Student: A tryptophan sits on a helix of our target, a nuclear transport factor 2 family protein from Pseudomonadota. How does this minibinder meet it?

Target: MTLAVLLLASSALPAQAATSRAKQRKLADTQMLFSKAMRWGDFEQAWGVVDPKVREQRPLSALELSRYQQVQVSGYSEIGSLGGADGVVVRLMEMRVVNRNTMAERTLRVRERWRWDDAAGQWWLLDGLPDPWQGQ

Starting binder: DEEARRIVARFVAKFPELVRRDGPAKEEQYRRELREAIRHVRDRMPISPATRRELQRAIEELS

Tutor: The binder's first two helices surround that residue, Trp40, with Phe11, Leu18, Glu33 and Leu34. Every effect we discuss rests on a computed assessment of a predicted structure; nothing is measured.

Student: What do the binder replacements R10T and F11V do?

Tutor: Predicted binding is weaker. Originally, Arg10 lies against target Gln45, and Phe11 against target Leu33, Lys36 and Trp40. The smaller side chains may cover too little, but the mutant cannot be placed reliably.

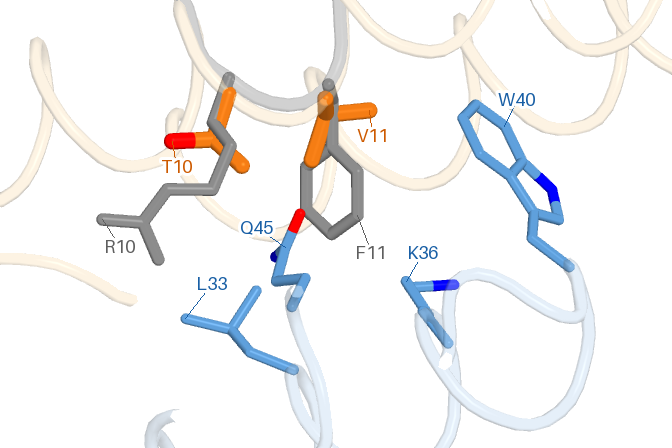
F11V and R10T overlaid on the earlier pose, with old side chains gray, new ones orange, and target Leu33, Lys36, Trp40 and Gln45 blue. Only one of the repeated predictions is pictured each time, with dashes for its possible hydrogen bonds; a bond that most other predictions lack is treated as absent in the text.

Student: And F11L with E33A?

Tutor: It ranks worse, with an uncertain pose. Besides losing Phe11's ring, it gives up Glu33's salt bridge to target Arg39 and hydrogen bond to Trp40. Either replacement could be responsible.

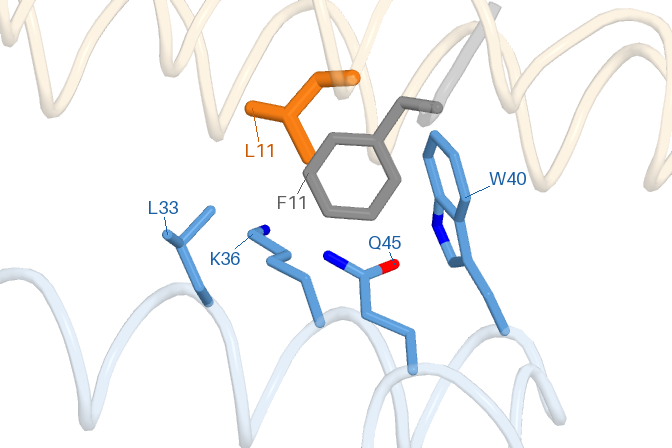
F11L with target Leu33, Lys36, Trp40 and Gln45.

Student: What about P49E, in the third helix?

Tutor: The ranking hardly moves. Neither proline nor glutamate makes lasting contact with the target.

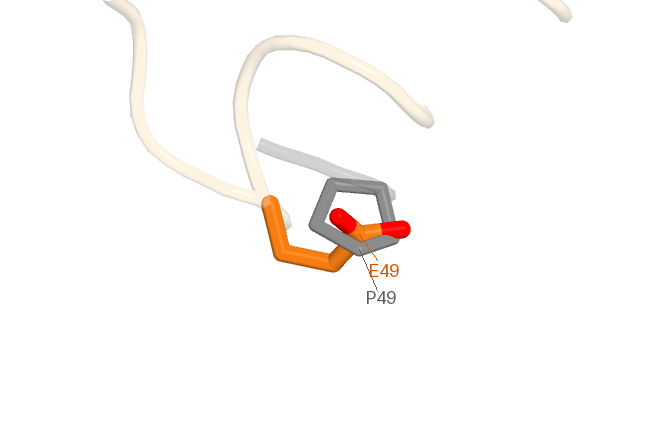
P49E, with no target residue close enough to draw.

Student: L34A and A37P, in the second helix?

Tutor: Predicted binding is similar. Alanine at 34 still reaches target Trp40, while proline rests against target Lys36, which binder Ala37 only grazes. Neither replacement is kept.

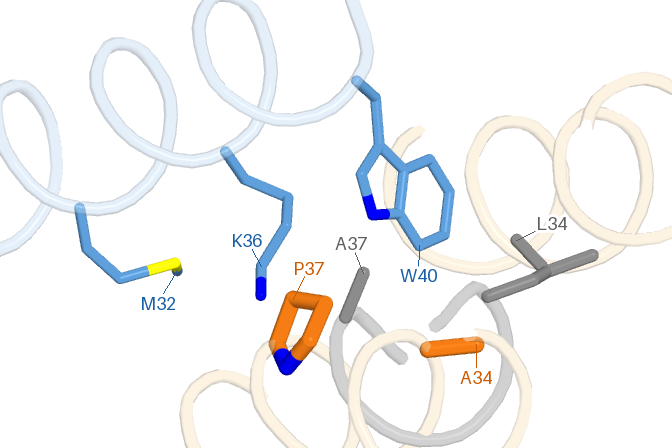
A37P and L34A with target Met32, Lys36 and Trp40.

Student: How do E36W and R44I fare?

Tutor: They are computed to be unfavorable, and no dependable pose emerges. Tryptophan cannot reproduce Glu36's salt bridge to target Lys36, whereas Arg44 only brushes target Ala28 and Asp29. Position 36 seems the likelier cause.

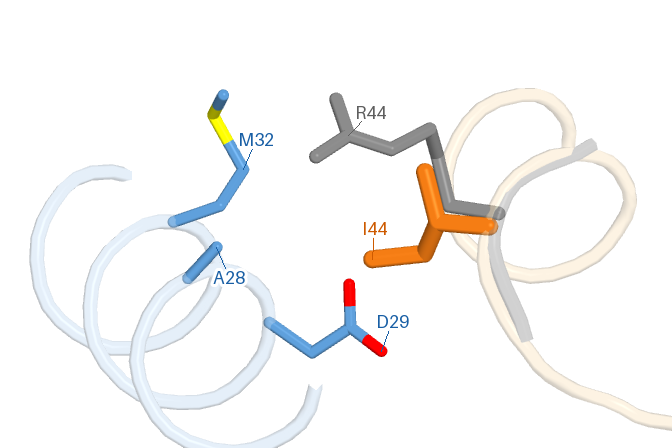
R44I overlaid on the earlier pose, with target Ala28, Asp29 and Met32.

Student: K26L together with E33K?

Tutor: This pair is predicted to diminish binding, leaving the pose unresolved. Lys26 scarcely reaches target Gln72, but Glu33 pairs with target Arg39, so reversing its charge plausibly turns attraction into repulsion.

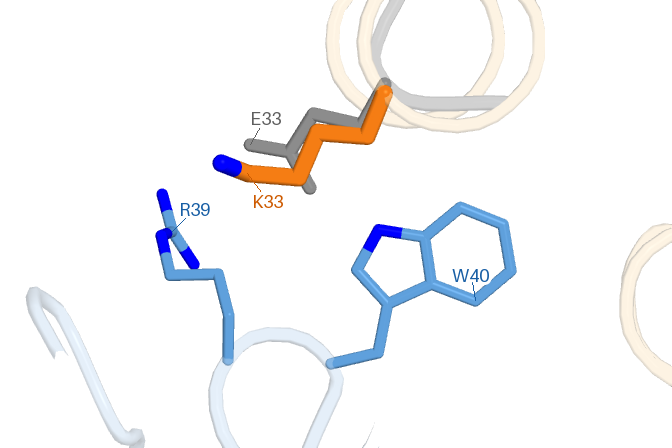
E33K overlaid on the earlier pose, with target Arg39 and Trp40.

Student: What does R44V do alone?

Tutor: It ranks about level. Valine settles against target Asp29, which arginine only skims, without an evident benefit.

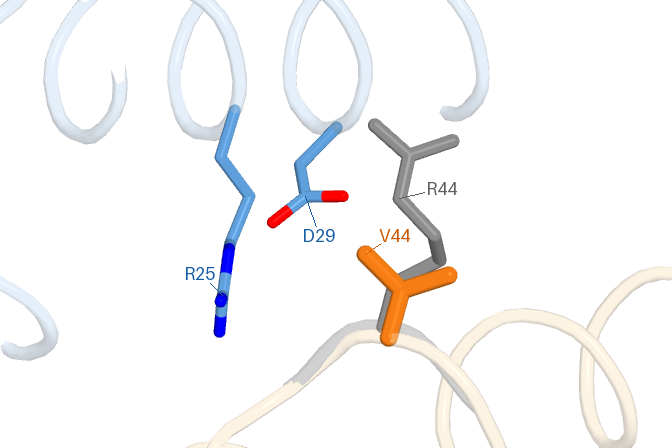
R44V with target Arg25 and Asp29, the old binder overlaid on the new pose.

Student: And F11W with E36R?

Tutor: The modelled interface deteriorates, with no trustworthy placement. Tryptophan may crowd Phe11's space, and arginine puts a positive charge where Glu36 pairs with target Lys36. The starting binder remains the best design so far.

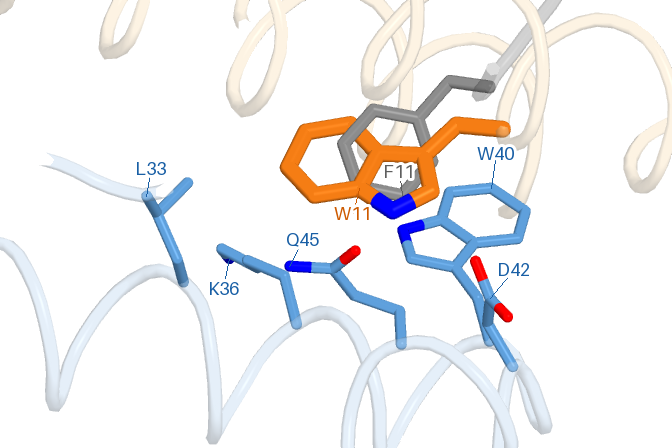
F11W with target Leu33, Lys36, Trp40, Asp42 and Gln45.

Student: What about K26L with R42K?

Tutor: Predicted binding is far stronger, making this the best design so far. Position 26 still only grazes target Gln72, and position 42 has no stable contact before or after. Binder Tyr30 now meets Trp40, but the contacts don't really explain so large a gain. Since K26L is tolerated here, E33K probably caused the earlier setback.

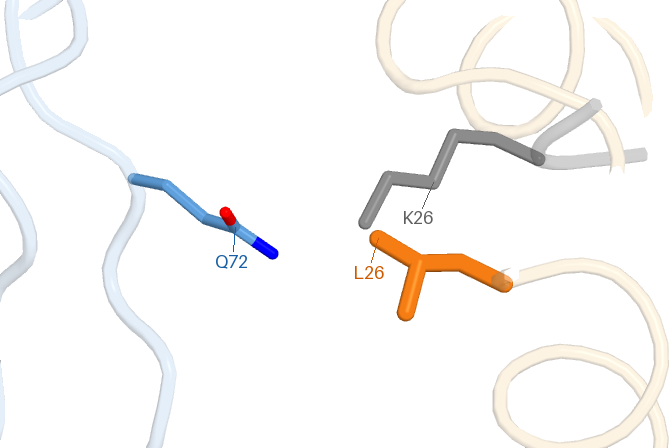
K26L with target Gln72.

Student: From that design, what do F11E and R21Q do?

Tutor: The mutant ranks far worse and has no reliable pose. Phe11 lies among target Met32, Leu33, Lys36 and Trp40, where burying a charge would probably be costly. Arg21 hydrogen-bonds to Trp40's backbone, though it sits near the target's positive Arg100, so its replacement may also matter.

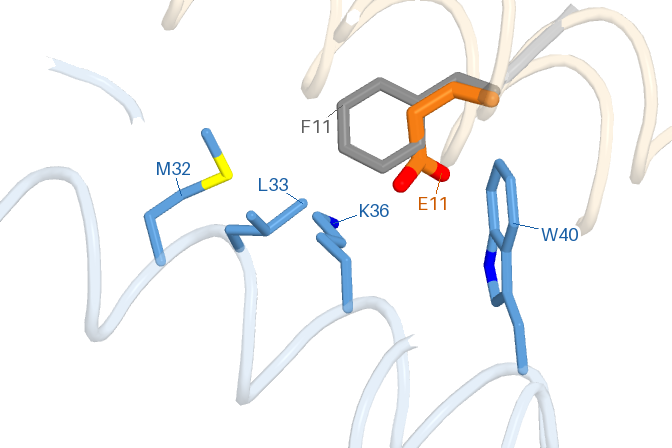
F11E overlaid on the earlier pose, with target Met32, Leu33, Lys36 and Trp40.

Student: R10L with the loop replacement P46G?

Tutor: Together they are computed to be unfavorable. Arg10 forms a salt bridge with target Asp42 and a hydrogen bond with target Gln45; leucine offers neither. Position 46 has no steady contact either way. Binder Val41 gains target Met32, but binder Lys14 and Leu34 lose their packing against Trp40.

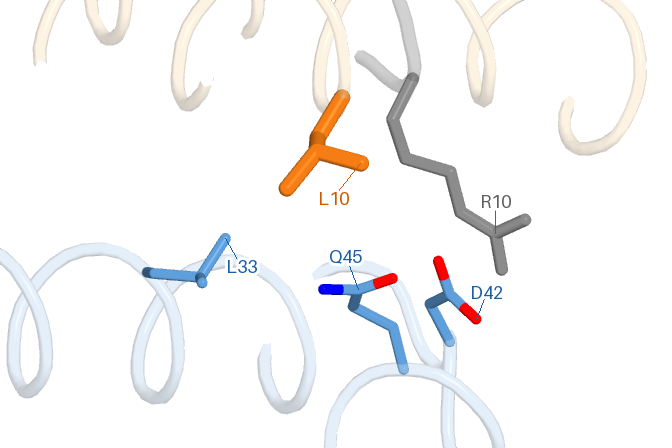
R10L with target Leu33, Asp42 and Gln45.

Student: How about E3L and E33F?

Tutor: Predicted binding is much weaker, and the pose is uncertain. Glu3 has no regular partner, so I suspect position 33: phenylalanine cannot supply glutamate's polar bonds to target Arg39 and Trp40.

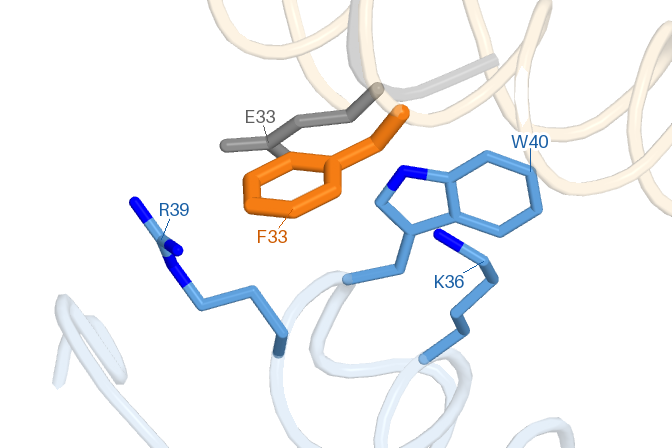
E33F with target Lys36, Arg39 and Trp40.

Student: And E36D with P46G?

Tutor: That ranks worse. In this background, neither position holds a target contact before or after. Binder Lys14 loses Trp40, while Arg10 gains target Glu44 and Arg21 packs against target Arg100. Both P46G mutants decline, so a looser loop is a possible cause, though never isolated.

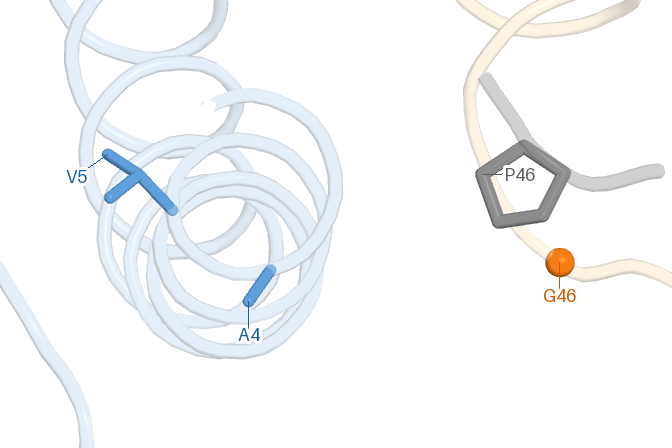
P46G with target Ala4 and Val5.

Student: What happens with E3Y and I7W, in the first helix?

Tutor: They are predicted to boost binding greatly, and both carry forward. Ile7 touches only target Leu33, whereas Trp7 spans target Leu33, Ala37, Gln45 and Val49. Tyr3 also reaches Leu33, unlike Glu3. The rings probably cover this largely nonpolar patch more fully, though neither earns sole credit. Elsewhere, binder Arg10 gains a salt bridge to target Glu44 but loses its Gln45 hydrogen bond, and binder Phe15 meets Trp40 as Tyr30 leaves it.

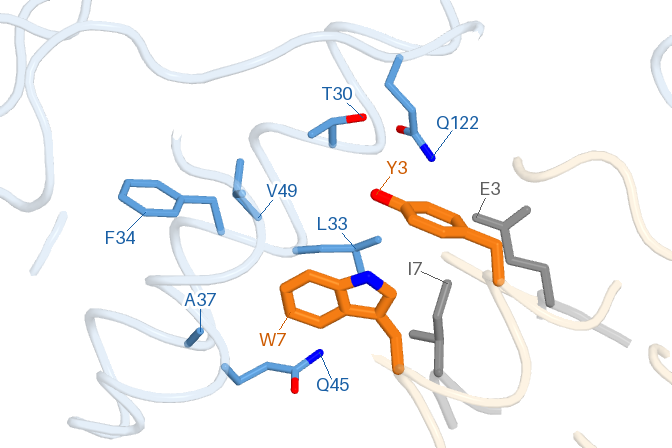
I7W and E3Y with target residues including Leu33, Ala37, Gln45 and Val49.

Student: And A37V on the binder?

Tutor: The modelled interface improves, giving a new best design so far. Both side chains rest against target Lys36, but valine may fit its hydrocarbon stem more snugly. Binder Glu33 now packs there too, Tyr30 returns to Trp40, and Phe11 trades target Leu33 for target Ala37.

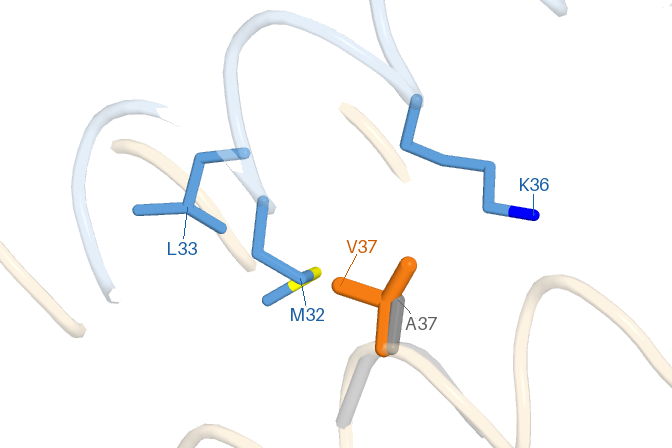
A37V with target Met32, Leu33 and Lys36.

Student: What about R10S and V41E?

Tutor: They are predicted to diminish binding sharply. Serine hydrogen-bonds to target Asp42 and still touches Gln45, but arginine's salt bridges to target Asp42 and Glu44 are gone. Glu41 packs against target Leu33, which valine only brushes, yet brings negative charge near target Asp29. Both electrostatic changes could contribute.

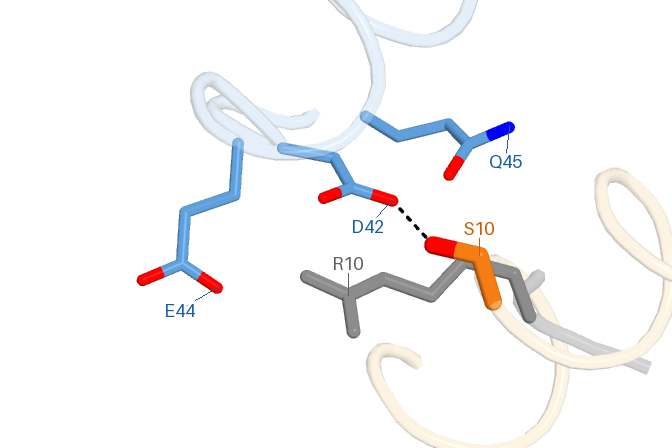
R10S with target Asp42, Glu44 and Gln45.

Student: How does R44K compare?

Tutor: Predicted binding is essentially unchanged. Lysine, like arginine, makes only glancing contact with target Arg25 and Asp29.

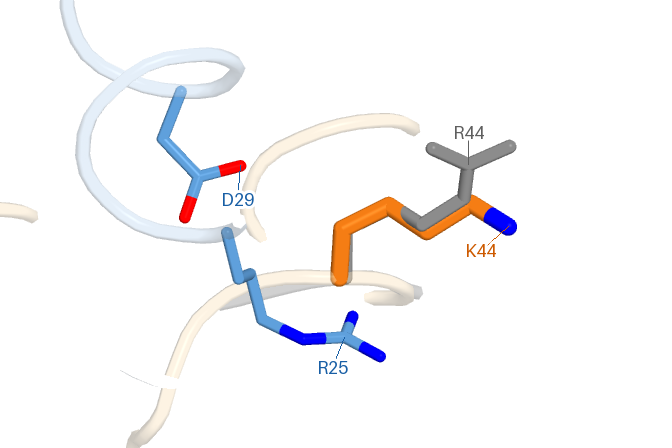
R44K with target Arg25 and Asp29.

Student: And Q29R, in the second helix?

Tutor: It ranks about the same and is not kept. Gln29 hardly reaches target Arg39. Arginine adds a hydrogen bond to target Ser74's backbone, perhaps offset by repulsion from Arg39.

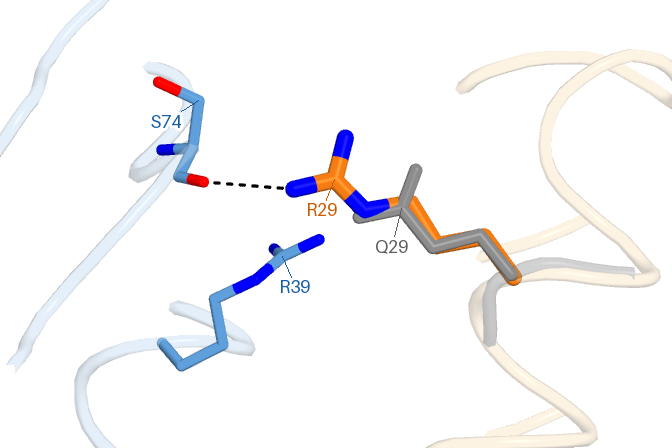
Q29R with target Arg39 and Ser74.

Student: Which design is best overall?

Tutor: The one carrying E3Y, I7W, K26L, A37V and R42K. It ranks far better than the start, and its interface is confidently predicted.

Final binder: DEYARRWVARFVAKFPELVRRDGPALEEQYRRELREVIRHVKDRMPISPATRRELQRAIEELS

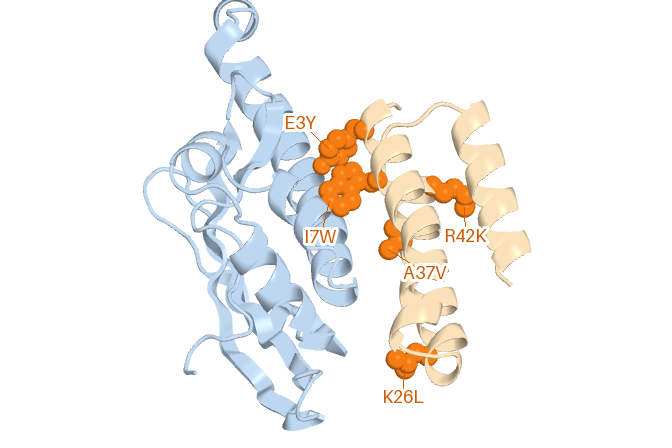
The final complex, with the target pale blue, the binder pale orange, and side chains that differ from the start as orange spheres.

Student: So what does this target want from a binder?

Tutor: The predictions favor enclosing target Trp40 with aromatic and aliphatic side chains, here Phe11, Phe15, Leu18, Tyr30 and Leu34. They also favor aromatics at binder positions 3 and 7, with Trp7 covering target Leu33 and Val49, and valine at 37 against target Lys36.

Around that core, they favor complementary charges: binder Arg10 for target Asp42 and Glu44, and binder Glu33 for target Arg39, with its hydrogen bond to Trp40. Binder Asp22 pairs with target Arg100, though no mutant tests it. The replacements at binder positions 29, 44 and 49 make little difference.

The predictions argue against replacing Arg10, Phe11 or Glu33, placing an acid at 41 near target Asp29, or putting glycine at 46. Each of those warnings rests on paired replacements, so the individual costs remain inferred.